Shaping a nanobody against a YqgF/RNase H-like domain

The target was a YqgF/RNase H-like domain-containing protein from Saganbacteria, possibly just one domain of it. Its site comprised one face of a helix, the neighboring loops and the N-terminus. The structures and binding effects described here came from calculation, not from experiment.

Target sequence: MNILAVDPGTEKCGLAVLSDALKVLDKKIVDPDVLTREIISFASRYAVSKIVIGEGTGSKFIKKELSLVELPVDVVFIPEAFSTLDARKRYYNDNPPKLFFRILPVSLLVPPCPIDDYAAVVLGERYLKFSD

Starting nanobody sequence: QVQLVETGGGLVQAGGSLRLSCAASGNISSDSTMGWYRQAPGKQRELVAAITSEGTKSYADSVQGRFTISRDNAKNAVYLQMNSLTPEDTAVYFCNAWSLPDESGLDVETYWGQGTQVTVSS

Predicted structure:
């Protein structure tokens, strides 16, 4: 079972494809104005069986656009009940800090780039672990 | 234009096997994702398995390890091998094909078969 997780932000949106073994198959950061198109494209490319979208200020537009498309992939909207720290921890798990900074708690580290794709990874991992 | 035709449904005892086949009549996009959905009485249609033209596969958790999807791109056909069947697998099984022919747009092309009944008796 492959899922597509979507973190719909107002400035940046995160996309992540995960297997049911919690393997991240792909991830991407996109602008909100192309989000619906990118969702459909990723769902096609990875034979996604379910699209999981975080509920937030950016999700109303996507809900409306997806309701107008005959897409045979189930879409669910779930609360984003994770912190910015959770996404940051996930980023540093893949991108360990330089040796000098490894003694610091992650709460004191600032990623050098946007991590909206890692927010989507966290959303997808939480969904798969708690399975609706 | 395009018609998807399912075959291979029927009645089988629990623990048995069936193989579903679906062939497209007409021209479907070579990039189409093909798959199988099922609907039990009083329940919503659910994905069983999907496969891309490049062979990427996805399965519902309830069928993982028991069902195998495959396709023949030359015949525009998709197959579902169903092993270790249980009464909970009883449903109408629908073939599906869908694509996004223009990735810059939102015009999804979607086709459904008429369905084939699978009944698993205990």
């Amino acid at each position: 079972m492959n899922i597509l997780a979507v973190d719909p932000g107002t400035e940046k949106c995160g996309l992540a494809v995960l297997s049911d073994a919690l393997k991240v198959l792909d991830k991407k950061i996109v602008d909100p104005d192309v989000l619906t198109r990118e969702i459909i494209s990723f769902a096609s490319r990875y034979a996604v069986s379910k699209i999981v979208i975080g509920e937030g200020t950016g999700s109303k537009f996507i809900k409306k656009e997806l309701s107008l498309v005959e897409l045979p992939v189930d879409v669910v909207f779930i609360p984003e009940a994770f912190s910015t720290l959770d996404a940051r921890k996930r980023y540093y798990n893949d991108n360990p800090p330089k040796l000098f900074f490894r003694i610091l708690p992650v709460s004191l580290l600032v990623p050098p780039c946007p991590i909206d794709d890692y927010a989507a990874v966290v959303l997808g991992e939480r969904y798969l672990k708690f399975s609706d | 234009q395009v018609q998807l035709v399912e075959t291979g449904g029927g009645l089988v005892q629990a623990g048995g096997s069936l193989r579903l086949s679906c062939a497209a009549s007409g021209n479907i996009s070579s990039d189409s994702t093909m798959g199988w959905y099922r609907q039990a009485p009083g329940k919503q249609r659910e994905l069983v398995a999907a496969i891309t033209s490049e062979g990427t596969k996805s399965y519902a958790d309830s069928v993982q390890g028991r069902f195998t999807i495959s396709r023949d791109n030359a015949k525009n056909a998709v197959y579902l091998q169903m092993n270790s069947l249980t009464p909970e697998d009883t449903a109408v099984y629908f073939c599906n094909a869908w694509s996004l022919p223009d990735e810059s747009g939102l015009d999804v092309e979607t086709y459904w078969g008429q369905g084939t009944q699978v009944t698993v008796s205990s």

Residues were numbered sequentially along each chain, with no antibody numbering scheme. Every swap was made in the nanobody, and each mutant was built on and compared with the template, the best design up to that point.

The first mutant carried T56L in CDR2, where threonine packed against the target's Y46. It came out about level in the prediction and was not kept. Leucine also lay against Y46, so extra hydrophobic bulk apparently added little.

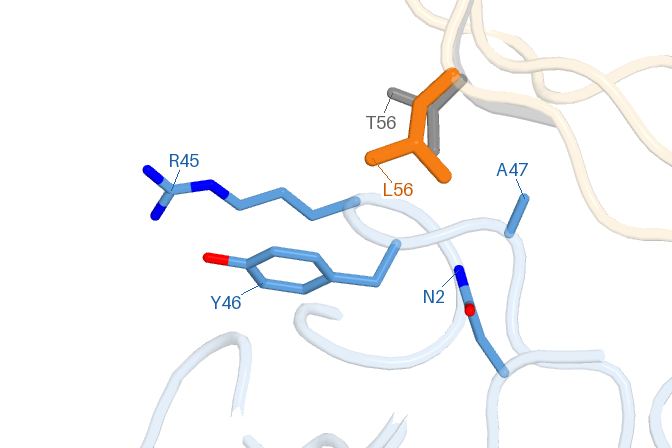
T56L near target Y46 and A47, with the old side chain gray, the new one orange and target residues blue. Throughout, dashed lines are the polar contacts of just the one model drawn; the text follows the consensus of the predictions, so the two can differ.

G105A and L106P were paired in CDR3, where G105 grazed the target's R37 and L106 packed on T36 and R37. The pair was strongly disfavored by the calculation. No reliable binding arrangement emerged, perhaps because both swaps restricted the loop's backbone.

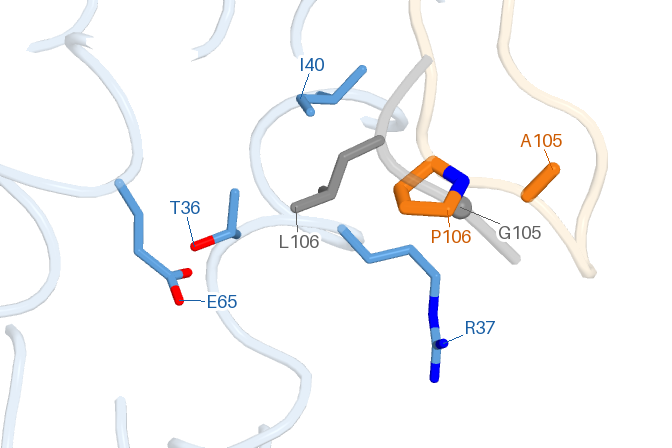
G105A and L106P beside target T36, R37 and I40.

The next mutant combined T52Y, W98M and T110H. T52 rested on the target's A47, W98 spanned A43, S44, L71, P72 and V73, and T110 hydrogen-bonded to the E70 backbone. It came out far behind in the prediction, without a dependable pose. Losing the broad tryptophan ring was a plausible cause, though not an isolated one.

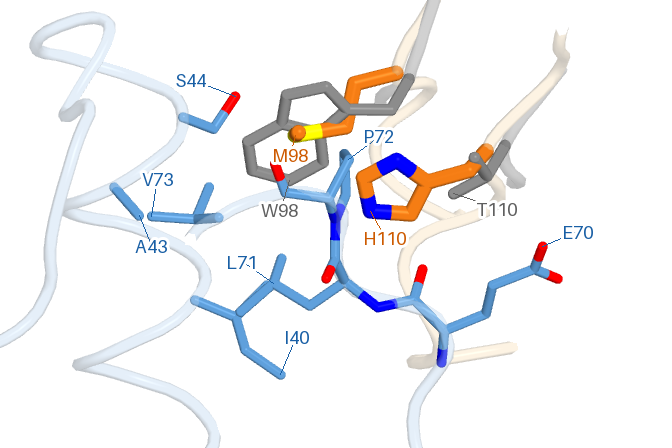
W98M and T110H overlaid on the template's pose, near target A43, S44 and E70 to V73.

T52K, S99V and L100P followed. T52 touched the target's A47, S99 had no lasting contact, and L100 packed on I40. The combination was computed to be highly unfavorable and could not be placed with confidence. Proline may have distorted CDR3, but the other swaps could have contributed.

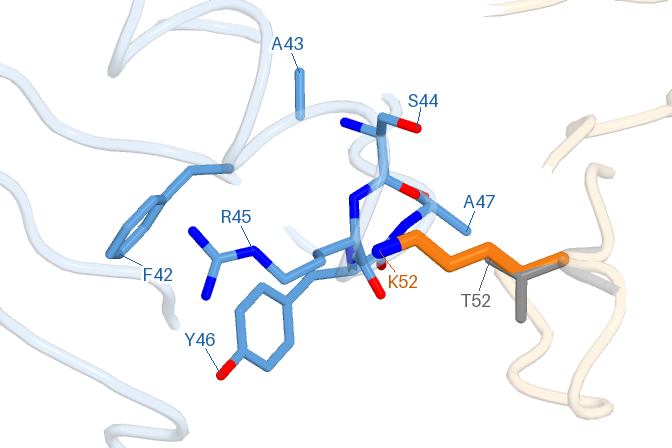
T52K overlaid on the template's pose, near target S44 to A47.

Y59F and E103Y altered a CDR2 residue bonded backbone to backbone with the target's M1 and a CDR3 residue that brushed R37 and S41. The calculation was roughly indifferent, and the template stood. F59 kept the backbone bond, Y103 packed on R37 and hydrogen-bonded to E38, and the nanobody's T33 gained a bond to S44. The added contacts brought no evident benefit.

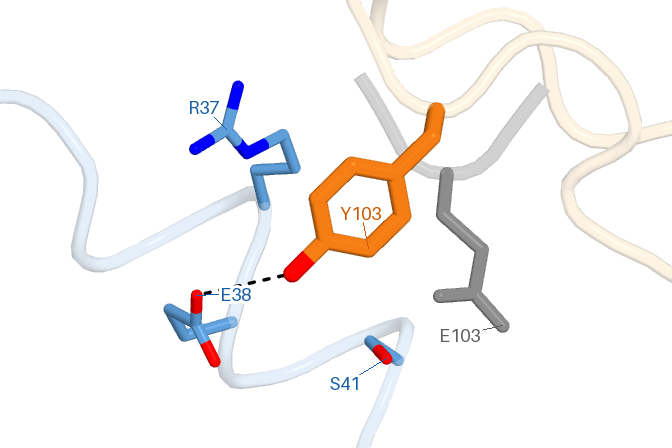
E103Y beside target R37, E38 and S41.

N96L replaced a CDR3 asparagine that packed on the target's P72. This single swap was heavily disfavored by the calculation, leaving the pose uncertain. Leucine might seem a natural partner for proline, but asparagine's shape or polarity may have supported the base of the loop.

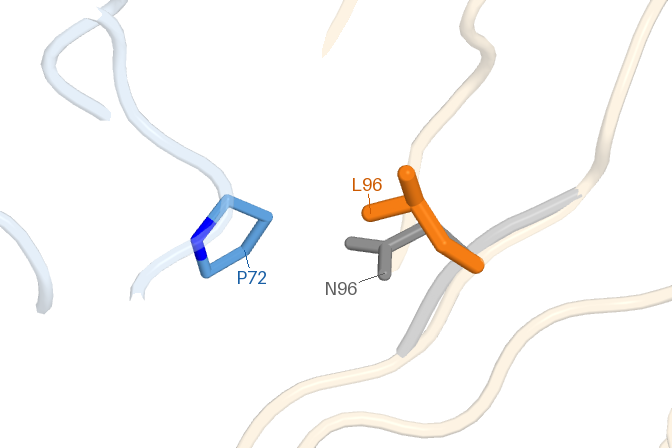
N96L overlaid on the template's pose, beside target P72.

Y59L, E103P and S104T came together. Y59 had the backbone bond to the target's M1, E103 lightly touched R37 and S41, and the S104 backbone hydrogen-bonded to R37. This mutant came out ahead in the prediction and became the template. L59 and P103 only skimmed M1 and R37, respectively, while T104 kept its bond. The contacts did not explain the gain.

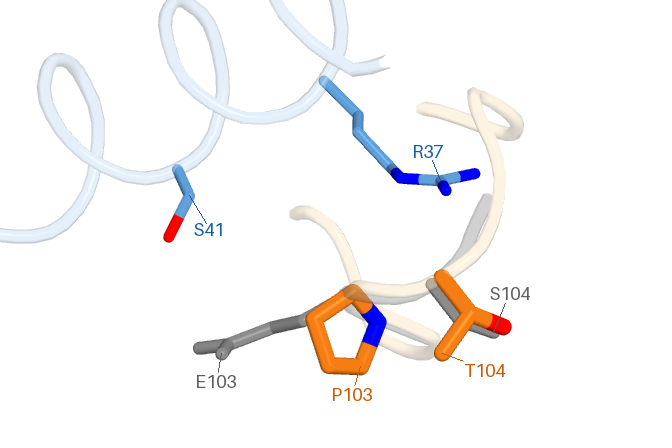
E103P and S104T beside target R37 and S41.

Another mutant joined D31I in CDR1 with T52S and T56L. D31 grazed the target's S44, while T52 and T56 packed on A47 and Y46, respectively. It was computed to be unfavorable. I31 made no stable contact, L56 stayed on Y46, and S52 packed on R45 and bonded to its backbone. The nanobody's S32 and T33 gained bonds to S44, and E54 a salt bridge to R45, but L100 lost its packing on I40 and T110 on E70. Those CDR3 losses may have outweighed the gains.

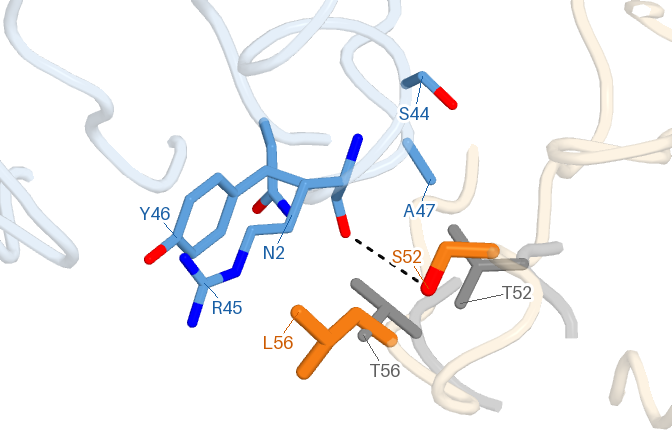
T52S and T56L near target R45, Y46 and A47.

T52S was then made alone, removing a methyl group from the residue against the target's A47. It was favored by the calculation and carried forward. Serine packed on R45 and hydrogen-bonded to its backbone, and the nanobody's T33 added a bond to S44. The smaller side chain probably let the hydroxyl settle against the helix end. This cast suspicion on the preceding mutant's other swaps, especially D31I.

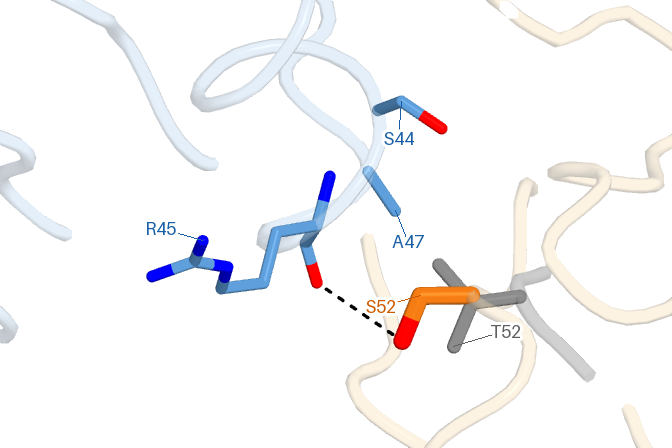
T52S beside target S44, R45 and A47.

S52K and T104S changed that serine at the target's R45 and the threonine whose backbone bonded to R37. The mutant fell behind in the prediction. S104 kept its bond, while K52 packed on S44 and R45 and bonded to the S44 backbone instead. The nanobody's T33 lost a bond to S44, and W98 lost contact with I40. Lysine's length, or its positive charge near R45, was a likely cause, though T104S may have contributed.

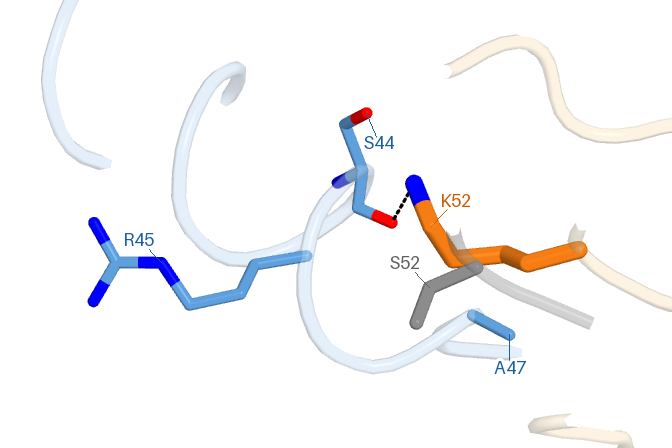
S52K beside target S44, R45 and A47.

S58K replaced a CDR2 serine that bonded to the target's N2 backbone and packed on A47. It was computed to be very unfavorable, with no convincing pose. A long, charged side chain probably could not fit where the small hydroxyl had approached the backbone.

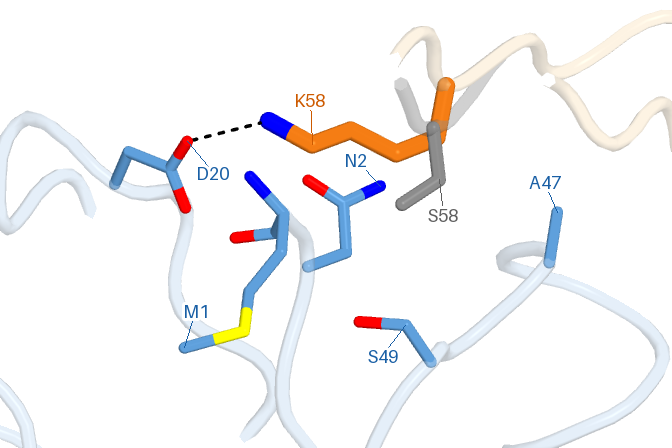
S58K near target M1, N2 and A47.

S52K returned with L100P, altering the serine at the target's R45 and the leucine packed on R37 and I40. The calculation strongly disfavored the pair and found no trustworthy arrangement. Since K52 had retained a pose alongside T104S, proline at 100 was the likelier disruptor.

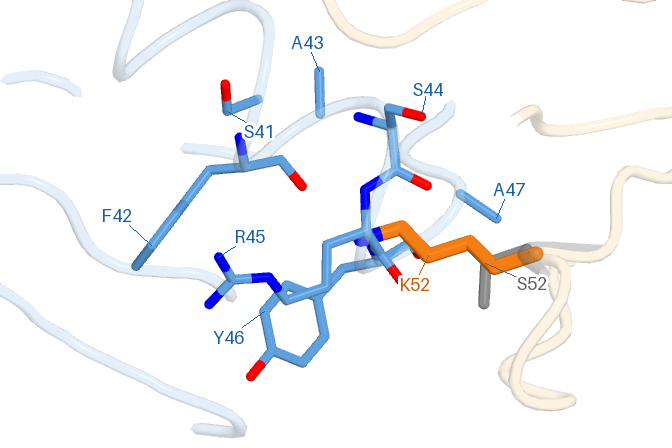
S52K overlaid on the template's pose, near target S44 to A47.

L59Y, P103E and T104S restored three starting residues. L59 by now shared a backbone bond with the target's M1, P103 brushed R37, and the T104 backbone bonded to R37. The prediction was essentially unchanged, and the template was retained. Y59 held the M1 bond, and the R37 bond shifted from S104 to the E103 backbone. With S52 present, these side chains seemed to matter little, perhaps because the bonds used the main chain.

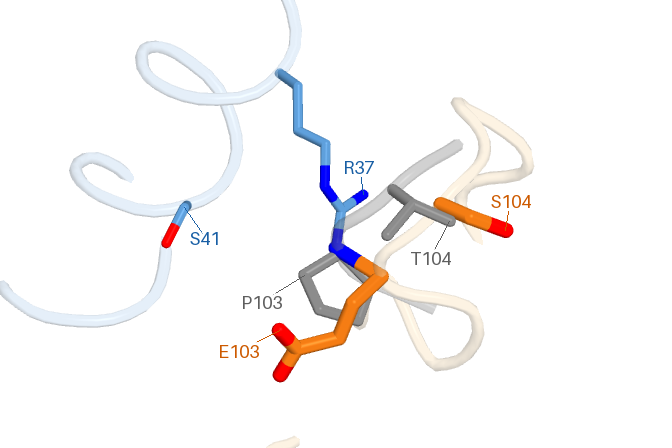
P103E and T104S beside target R37 and S41.

S58I and L106D changed the serine at the target's N2 and A47 and the leucine against T36, R37 and E65. The mutant came out far behind in the prediction and lacked a reliable pose. Either swap could have been responsible: isoleucine removed a hydroxyl and added bulk, while aspartate replaced nonpolar packing with negative charge near E65.

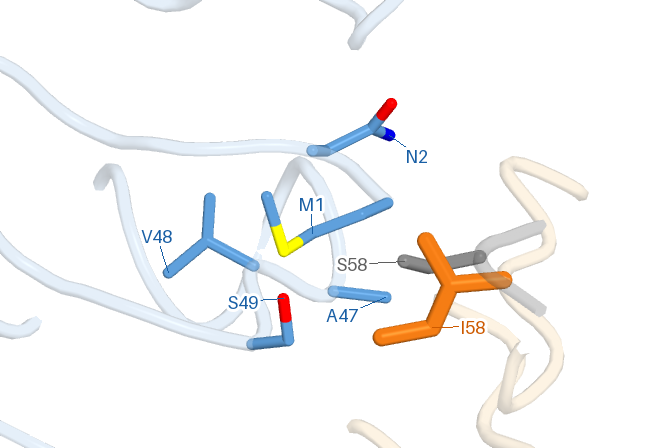
S58I near target M1, N2 and A47.

S52Y and V108P replaced the serine at the target's R45 and a CDR3 valine packed on I40, V69 and L71. They were computed to be strongly unfavorable, and the placement became doubtful. Crowding by tyrosine and loop strain from proline were both plausible.

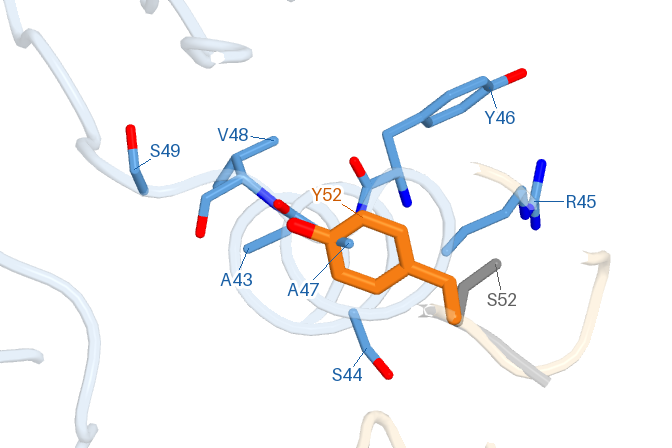
S52Y overlaid on the template's pose, near target S44 to A47.

T56Q and T110N exchanged two threonines, the first against the target's Y46 and the second bonded to the E70 backbone. The pair was favored by the calculation and became the template. Both contacts persisted, while the nanobody's S58 lost its packing on A47. The amides may have fitted better, but the contacts neither explained the gain nor showed which swap supplied it.

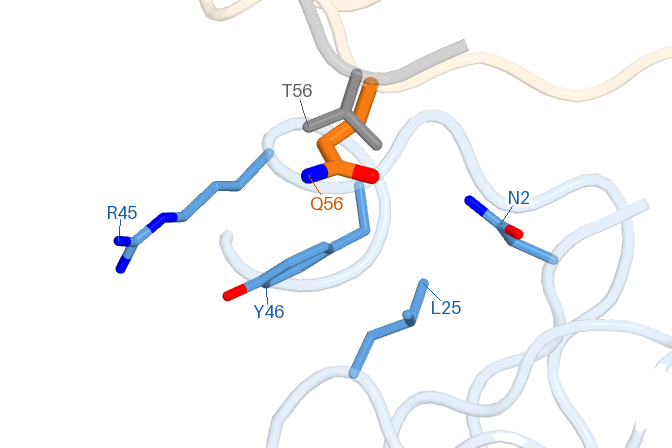
T56Q near target L25, R45 and Y46.

T33N was combined with T104I. In CDR1, T33 bonded to both the backbone and side chain of the target's S44 and packed on A47, while the T104 backbone bonded to R37. The mutant came out behind in the prediction. N33 kept only the backbone bond, and I104 merely grazed R37. The nanobody's S58 regained A47 and N110 packed on P72, but Y37 lost its packing there. The missing hydrogen bonds were a likely cost.

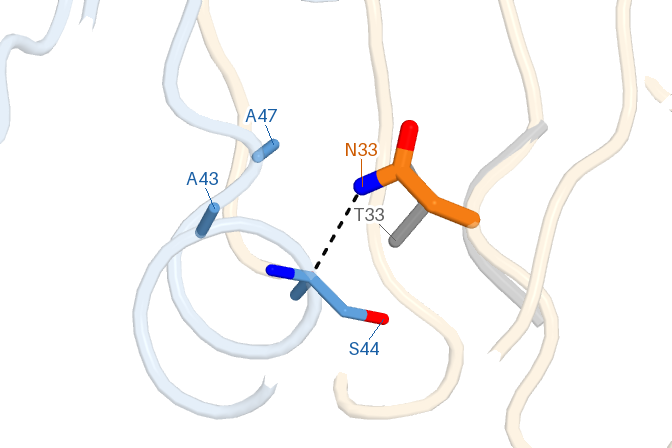
T33N beside target A43, S44 and A47.

The best design overall was therefore the template carrying T52S, T56Q, Y59L, E103P, S104T and T110N. It came out far ahead of the start in the prediction, with moderate confidence in its interface.

Final nanobody sequence: QVQLVETGGGLVQAGGSLRLSCAASGNISSDSTMGWYRQAPGKQRELVAAISSEGQKSLADSVQGRFTISRDNAKNAVYLQMNSLTPEDTAVYFCNAWSLPDPTGLDVENYWGQGTQVTVSS

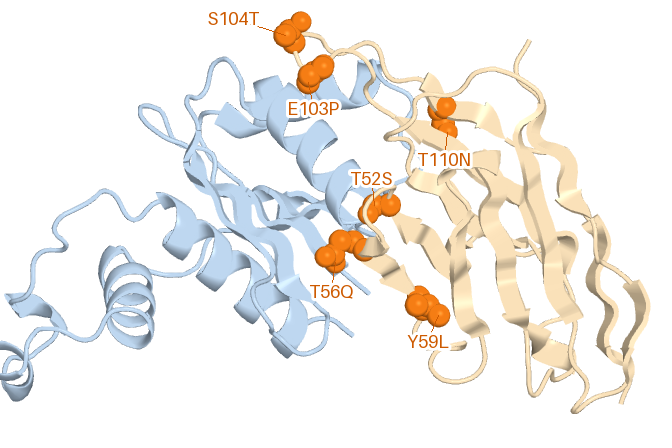
The final complex, with the target pale blue, the nanobody pale orange and side chains that differ from the start as orange spheres.

The predictions favored a binder that covered the target's nonpolar patch around I40, V69, L71 and P72. The nanobody's W98, L100, L106 and V108 supplied an aromatic ring and aliphatic side chains for this region and the adjoining helix, while N96 and framework Y37 and W112 surrounded P72. Near the target's S44 to A47 and N-terminus, the predictions favored small hydroxyl residues in the binder: T33, S58 and, most clearly, serine over threonine at 52. Amides at binder positions 56 and 110 were favored as a pair, and 59 and 103 appeared tolerant. The predictions argued against leucine at 96 and lysine at 58 and, less directly because those swaps came in groups, against large residues at 52, loss of W98, aspartate at 106 and proline at 100, 106 or 108.